# Minibinder variants against a carboxymuconolactone decarboxylase-like protein

The target was a carboxymuconolactone decarboxylase-like domain-containing protein from Gammaproteobacteria.

Target sequence: MKHIPLLEKDDIEDPEFKEFWENYRFDLALFHVWAHVPKAFKAYTAFNRTIWEEEEDGFPMLLKEMAVVQASVLGNSSYEWGNHGASMVRRGGTQEQLDALIAGEADSDLFDDTEKLVIKFATEVVIDAKPSEETLTAMAELYSNKQISQLVWAICAYMTNSRFANLGGCELGDDEDYGMFSLGRKT

Starting binder: MEDWIEYSDEELEEPAKKVAEFLNAGPEGISKAQKYHDELKLNPKKVMEILKERGLSISQLRDLLRLP

In silico complex, binder last:
């Protein structure tokens, strides 16, 4: 078995969960992996929405996307770094910066000192399970505890999301098979 | 549970146009579009259909709805 199966909405026997999913605002390949555990599906979709809601005193959204792309590259998920890489560029990153992250060149001269610090922070959280004292001290000079916590929530969420995408064999472009994003290839 | 207001198609015309303007306005526009969409409790499926008809990319629609 290379992947666990992607569930289809017609595979759902629990009518309450089937209705919840059918009425959800969008559909994604990743949801077809999460659907094996309905309670987790409901809770986790609600949580993921909070990551991208901008707050006045929140962590800056472009830097958050850069960290998420880094976490997704480290998580070996082209589904996640492809989708969030596009979002990173639309928020003001460059294609050259995205290409560098995908290539594993996170300490490139394409990034300013703040961008490098945030990418290093994401790397240490993913790889070392905790930022070093030096990195956390530098982050705390720039960002509040709330902002740092928001960033860690996002990094860890995309460690999770990347692993589920890999478990289900989700690839960039697969979302076009589902919901109102569909090009008519699946129903 | 999803929660939106039942707008008519005519009532959605101007709000959907505003969302499109925000999404096309560059990096700061994404957060403005999300906030505007949420505060008016726009029907996400209807708004997405209108935005697709106006030529917005699938990627822009994904940003509006905060996809994972």
């Amino acid at each position: 078995m290379k992947h666990i199966p992607l569930l289809e909405k017609d595979d759902i026997e629990d009518p309450e969960f089937k209705e919840f999913w059918e009425n959800y605002r969008f559909d994604l390949a990743l949801f077809h992996v999460w659907a094996h555990v309905p309670k987790a599906f409901k809770a986790y979709t609600a949580f993921n929405r909070t990551i991208w809601e901008e707050e006045e005193d929140g962590f800056p959204m472009l830097l958050k996307e850069m960290a998420v792309v880094q976490a997704s590259v480290l998580g070996n998920s082209s589904y996640e770094w492809g989708n969030h890489g596009a979002s990173m560029v639309r928020r003001g990153g460059t294609q050259e910066q995205l290409d560098a992250l995908i290539a594993g060149e996170a300490d490139s001269d394409l990034f300013d000192d703040t961008e490098k610090l945030v990418i290093k922070f994401a790397t240490e959280v993913v790889i070392d399970a905790k930022p070093s004292e030096e990195t956390l001290t530098a982050m705390a000079e720039l960002y509040s505890n709330k902002q740092i916590s928001q960033l860690v929530w996002a990094i860890c969420a995309y460690m999770t999301n990347s692993r589920f995408a890999n478990l289900g064999g989700c690839e960039l472009g697969d979302d076009e098979d589902y919901g109102m994003f569909s090009l008519g290839r699946k129903t | 549970m999803e929660d939106w207001i039942e707008y008519s198609d005519e009532e959605l015309e101007e709000p959907a146009k505003k969302v499109a303007e925000f999404l096309n306005a560059g990096p700061e526009g994404i957060s403005k579009a999300q906030k505007y969409h949420d505060e008016l409790k726009l029907n996400p499926k209807k708004v997405m259909e209108i935005l697709k008809e106006r030529g917005l990319s699938i990627s822009q629609l994904r940003d509006l709805l905060r996809l994972p």

All structures and binding outcomes here came from computed models of the complex, and none was measured.

## 1. D63A

The binder bearing D63A was predicted to underperform the starting design, which remained the template. Asp63, on binder helix 4, had formed a salt bridge with target Arg90 and a hydrogen bond to target Ser87. Alanine's methyl group can do neither, and the variant could not be placed reliably on the target, suggesting that the carboxylate helped anchor this helix.

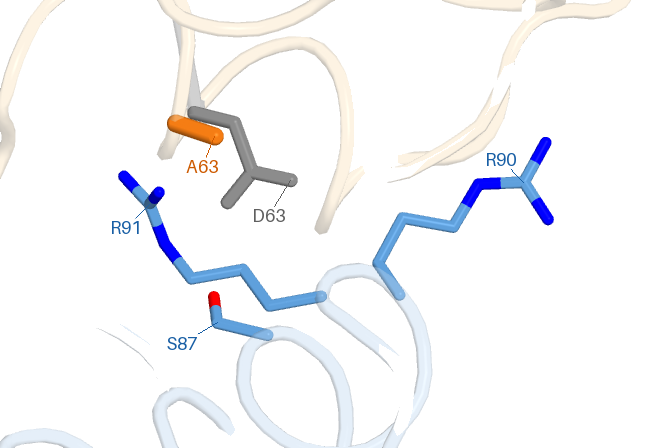
D63A beside target Ser87, Arg90 and Arg91, with the old side chain in gray, the new one in orange and target residues in blue. Throughout, dashed lines are the polar contacts of just the one model drawn; the description keeps to bonds found in a majority of the models.

## 2. E2W

The prediction for E2W was probably a neutral change. Glu2, in the binder's N-terminal loop, had made a salt bridge with target Arg49, whereas tryptophan lay against target Tyr24 and Arg49. At the binder's other end, Pro68 exchanged target Phe26 for Leu30 and Phe31. The new packing may have offset the lost charge pair, or that pair may have mattered little. The mutation was not kept.

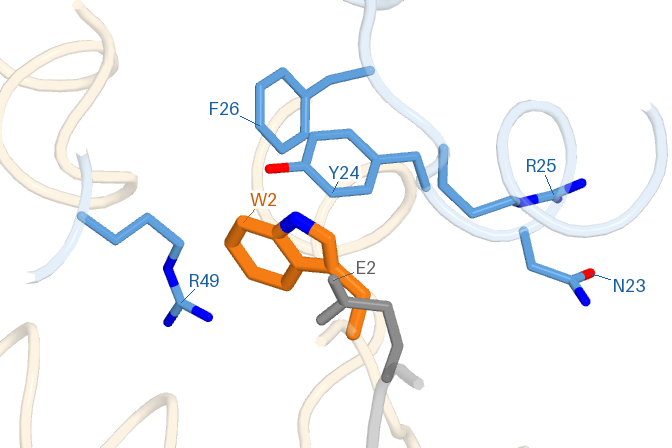
E2W with target Tyr24, Arg25, Phe26 and Arg49.

## 3. R66K

In the models, the R66K variant probably bound about as well as the template. Arg66, in the binder's C-terminal loop, had rested against target Arg49, Trp52 and Glu53, with its positive charge near those of target Arg25 and Arg49. Lysine still touched Trp52 and added a salt bridge to Glu53, but stayed near the charge of Arg49. In such mixed surroundings, attraction and repulsion may have roughly balanced. Arginine stayed.

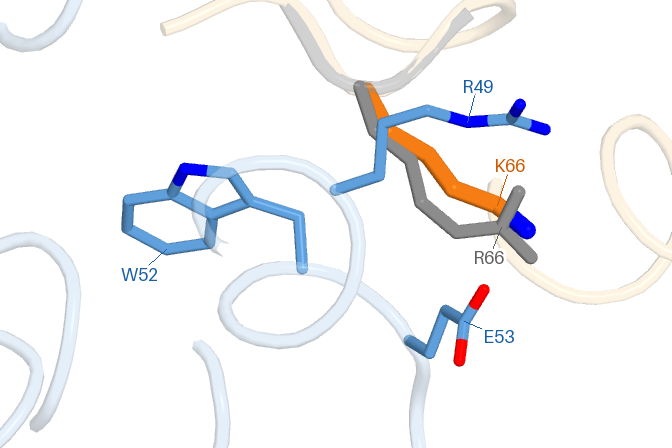
R66K next to target Arg49, Trp52 and Glu53.

## 4. M48Y

For the M48Y variant, predicted affinity held steady. Met48, on binder helix 3, had contacted target Met180, and the larger tyrosine ring reached target Phe181 as well. Binder Ile58 also met Met180 and binder Asp63 settled against target Ser87, while binder Arg66 stopped packing against target Arg49. The added contact brought no clear benefit, so the template kept methionine.

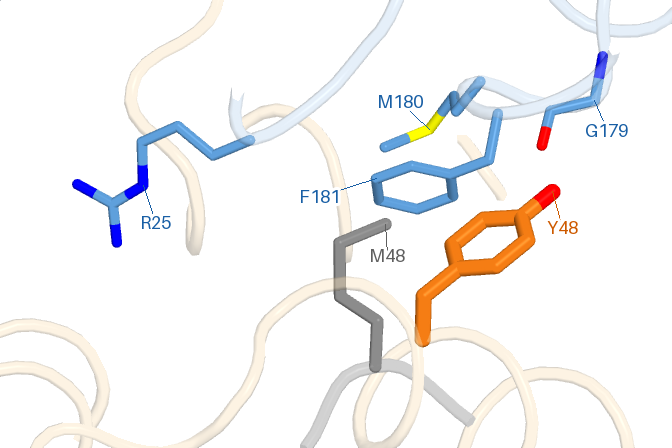
M48Y with target Arg25, Gly179, Met180 and Phe181.

## 5. S59N

The binder bearing S59N was predicted to perform like the template and was not carried forward. Ser59, on binder helix 4, had hydrogen-bonded through its backbone to target Arg90. Asparagine only grazed target Ala86, and binder Arg66 again lost its packing against target Arg49. Neither of the lost interactions seemed essential.

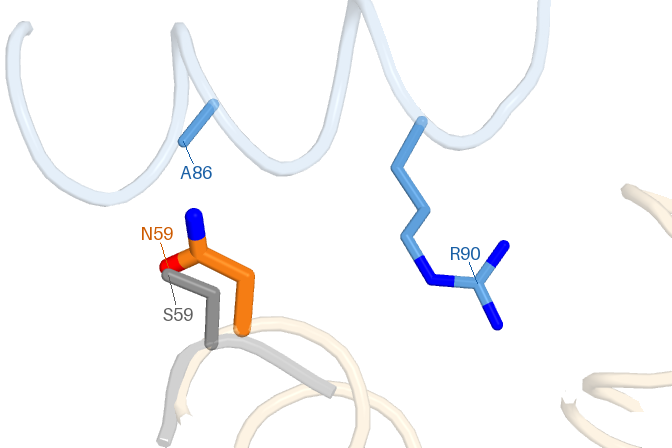
S59N near target Ala86 and Arg90.

## 6. E2H

E2H came out as probably neutral for modelled binding. Histidine gave up the salt bridge to target Arg49 and found no lasting partner, while binder Arg66 no longer leaned on that arginine. With both tryptophan and histidine tolerated, the simplest reading was that binder position 2 contributed little. The template kept Glu2.

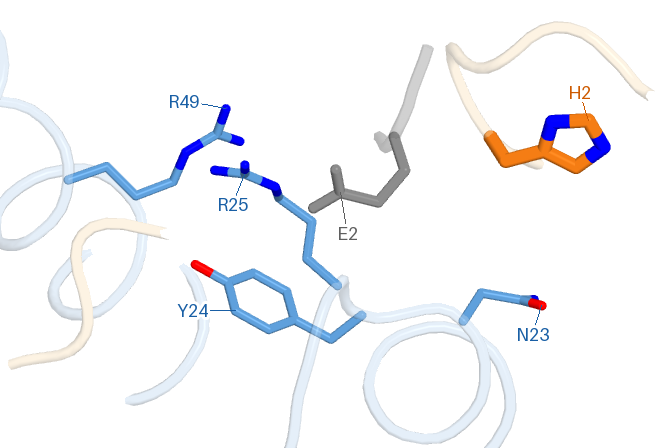
E2H alongside target Asn23, Tyr24, Arg25 and Arg49.

## 7. P68K

The P68K variant probably bound worse, according to the prediction, and was set aside. Pro68, the binder's last residue, had nestled among target Phe26, Leu28, Trp34 and Asn48. With lysine there, the model gave no trustworthy binding arrangement. A compact, nonpolar ring presumably suited this largely hydrophobic pocket better than a long, flexible side chain with a charged tip.

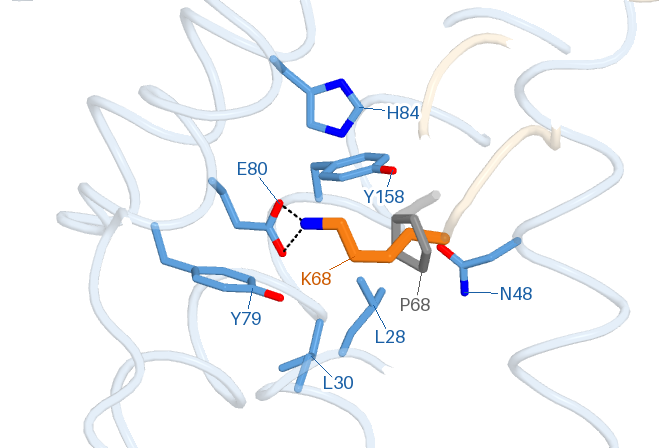
P68K with target residues including Leu28, Asn48, Glu80 and Tyr158.

## 8. D63G

For the D63G variant, predicted affinity declined. Glycine removed the side chain that had engaged target Ser87 and Arg90, and the binder's placement became uncertain. Glycine can also loosen a helix, but helix-friendly alanine had fared worse than aspartate too, so the missing carboxylate was the likelier common cause. Binder Asp63 was retained.

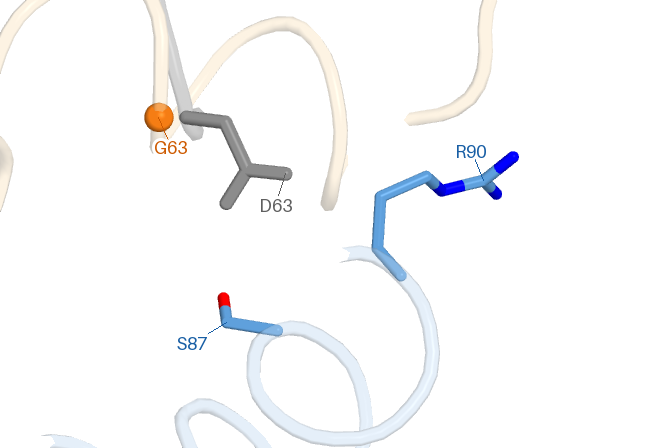
D63G beside target Ser87 and Arg90.

## 9. G26R

The binder bearing G26R was predicted to underperform the template by a wide margin. Gly26, in the loop entering binder helix 2, had only brushed target Arg90, and the variant had no dependable bound position, so direct contacts explained little. The loop may have needed glycine's backbone freedom, or the added positive charge may have been unwelcome near target Arg90 and Arg91. Glycine stayed.

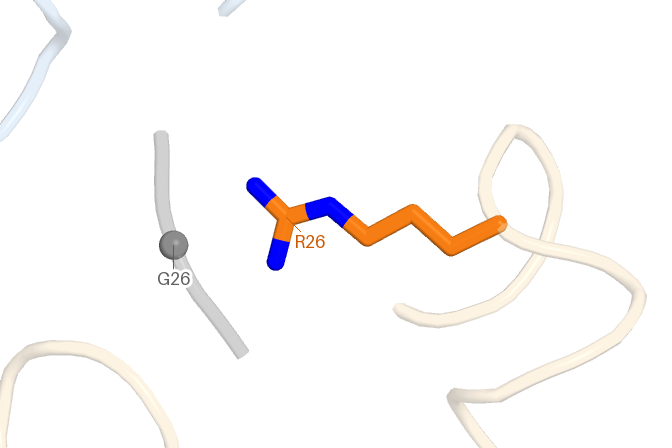
G26R laid onto the template's pose, with no target residue close enough to be drawn.

## 10. R66F

The computed verdict on R66F was probably no real change. Phenylalanine covered target Arg49, Trp52 and Glu53 as arginine had, without bringing like charges together. Binder Met1 also reached target Phe20, and binder Glu2 gained a salt bridge with target Arg25. Since arginine, lysine and phenylalanine performed alike, packing may have mattered more than charge at binder position 66. The template was unchanged.

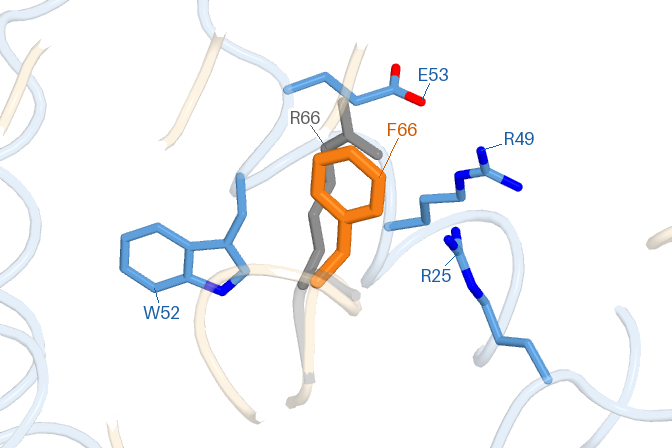
R66F with target Arg25, Arg49, Trp52 and Glu53.

## 11. L61I

The L61I variant was predicted to bind far better and became the template. Leu61, on binder helix 4, had touched target Phe181, whereas isoleucine met target Phe26. Binder Pro27 gained contact with target Gly92, binder Arg62 reached target Leu28, and binder Pro68 traded target Phe26 for Leu30.

Isoleucine has the same size as leucine but branches closer to the backbone. That change of shape may have seated the helix better against the target's hydrophobic Phe26 and Leu28, although no single contact clearly accounted for so large a gain.

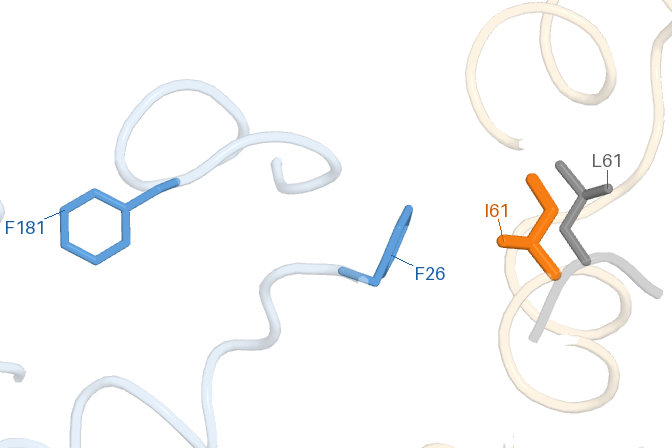
L61I with target Phe26 and Phe181.

## 12. R62K

For the R62K variant, built on the L61I template, computed affinity held steady. Arg62, on binder helix 4, had touched target Leu28 and Asn83 and formed a salt bridge with target Asp175. Lysine preserved the Leu28 contact and the bridge but left Asn83, whose backbone gained a hydrogen bond from binder Ser59. Either long, positive side chain appeared adequate, and arginine was kept.

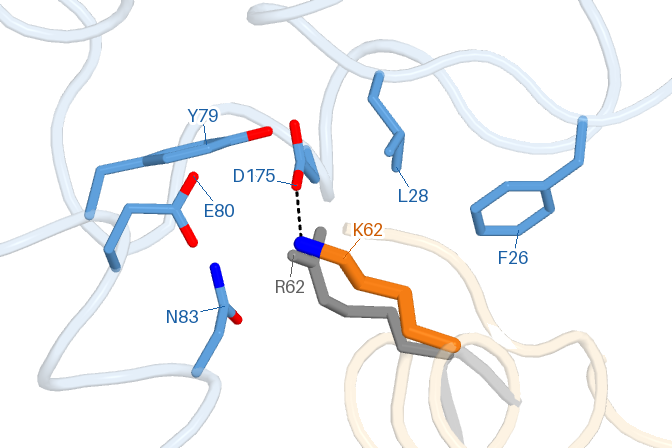
R62K among target residues including Leu28, Asn83 and Asp175.

## 13. P27Y

The binder bearing P27Y underperformed the template in the predictions and was dropped. At the start of binder helix 2, proline and tyrosine both lay against target Arg91 and Gly92, so the contacts did not explain the decline. Proline often suits the first turn of a helix, and its rigidity may have helped shape this corner of the binder.

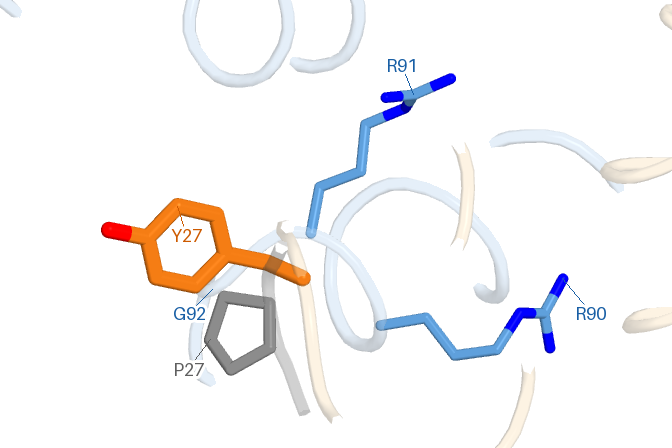
P27Y near target Arg90, Arg91 and Gly92.

## 14. P44L

P44L was modelled as probably a much worse binder. Pro44, on binder helix 3, had sat against target Arg25, and no reliable complex emerged with leucine in its place. The bulkier side chain may have fitted poorly there, or the helix may have depended on proline's constrained backbone. This variant could not separate those explanations, and proline stayed.

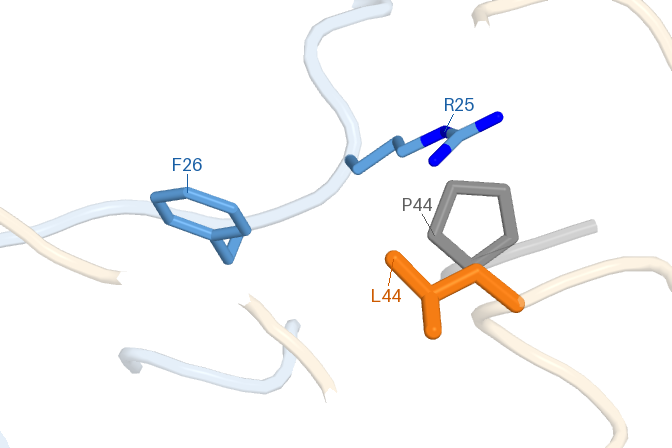
P44L beside target Arg25 and Phe26.

## 15. L67A

The L67A variant probably bound better, going by the models, and the mutation joined L61I in the template. Leu67, in the binder's C-terminal loop, had contacted target Phe26 and Leu28. Alanine kept only Phe26, which neighbouring binder Pro68 now touched again. A smaller side chain may have let the tail settle more comfortably.

Meanwhile, binder Pro27, Ile58 and Ile61 lost their contacts with target Gly92, Glu176 and Phe26, respectively. That last loss was a reason not to credit the earlier L61I gain solely to touching Phe26.

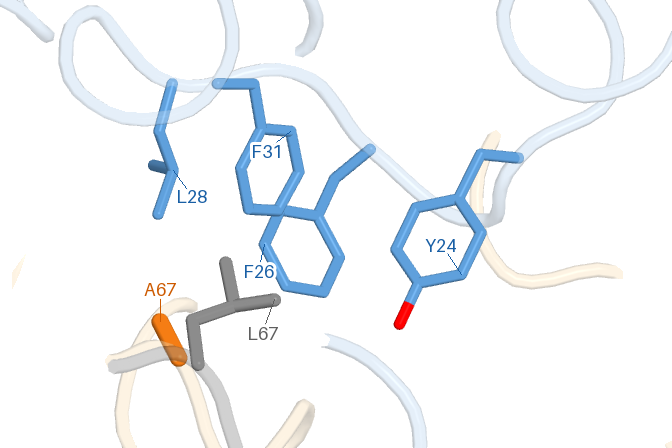
L67A with target Tyr24, Phe26, Leu28 and Phe31.

## 16. Q60R

For the Q60R variant, predicted affinity declined relative to the new template. Gln60, on binder helix 4, had rested against target Arg90. Arginine kept that contact but put two positive charges side by side. Their repulsion plausibly outweighed gains elsewhere, including a hydrogen bond from binder Arg66 to the backbone of target Trp52 and restored contacts with target Gly92 and Glu176. Glutamine was retained.

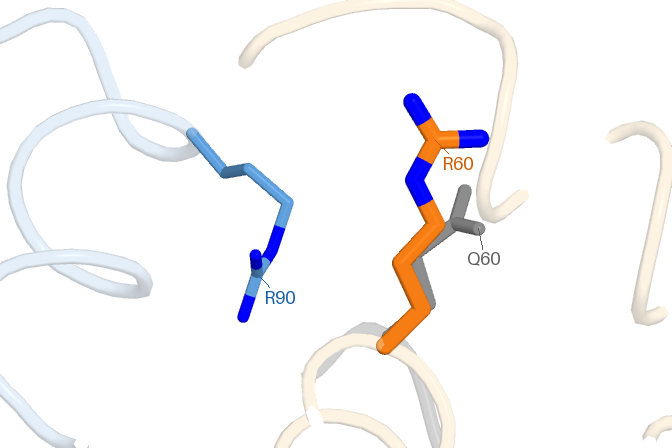
Q60R next to target Arg90.

## 17. P68D

The binder bearing P68D was predicted to fall far short of the template and was not kept. The binder's terminal proline had contacted target Phe26, Leu28, Phe31, Trp34 and Asn48. Aspartate touched only target Asn48 and Tyr158, abandoning the hydrophobic cluster, and binder Glu2 lost its packing against target Arg25. Together with P68K, this suggested that the pocket preferred a nonpolar ring to a side chain of either charge.

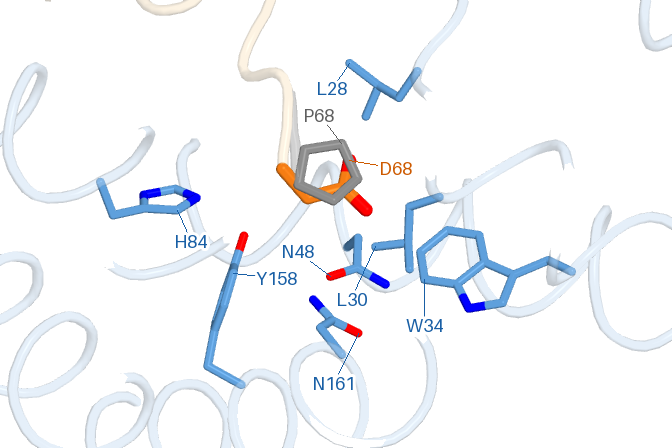
P68D among target residues including Leu28, Trp34, Asn48 and Tyr158.

## The best design and what the target wants

The top-ranked design carried L61I and L67A. It was predicted to bind far better than the start, with a confidently modelled interface.

Final binder: MEDWIEYSDEELEEPAKKVAEFLNAGPEGISKAQKYHDELKLNPKKVMEILKERGLSISQIRDLLRAP

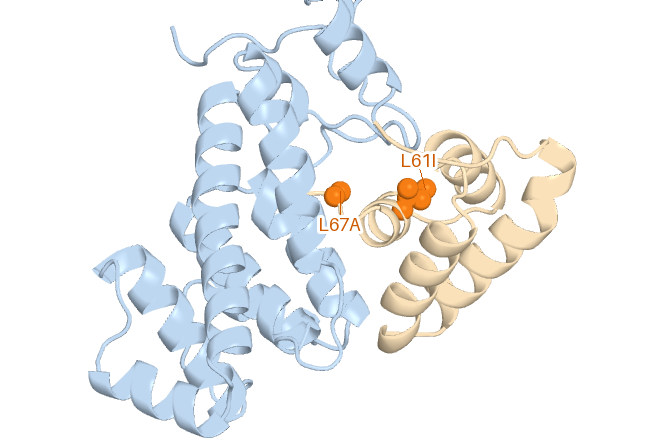
The whole final complex, with the target in pale blue, the binder in pale orange and the side chains that differ from the start as orange spheres.

The predictions favored an interface carried largely by binder helix 4 and the tail after it. On the polar side, they favored aspartate at position 63 to engage target Ser87 and Arg90, and neutral glutamine over arginine at 60. Arginine and lysine served equally at 62, opposite target Asp175. On the hydrophobic side, they favored isoleucine at 61, a small alanine at 67, and proline at 68 against target Phe26, Leu28, Phe31 and Trp34.

Elsewhere in the binder, the models favored keeping Gly26, Pro27 and Pro44, possibly for their backbone geometry, while positions 2, 48, 59 and 66 tolerated the mutations tried. The changes to avoid, by these predictions, were removing the carboxylate at 63, adding positive charge beside target Arg90, placing a charged side chain at 68, and putting bulky residues at 26, 27 or 44.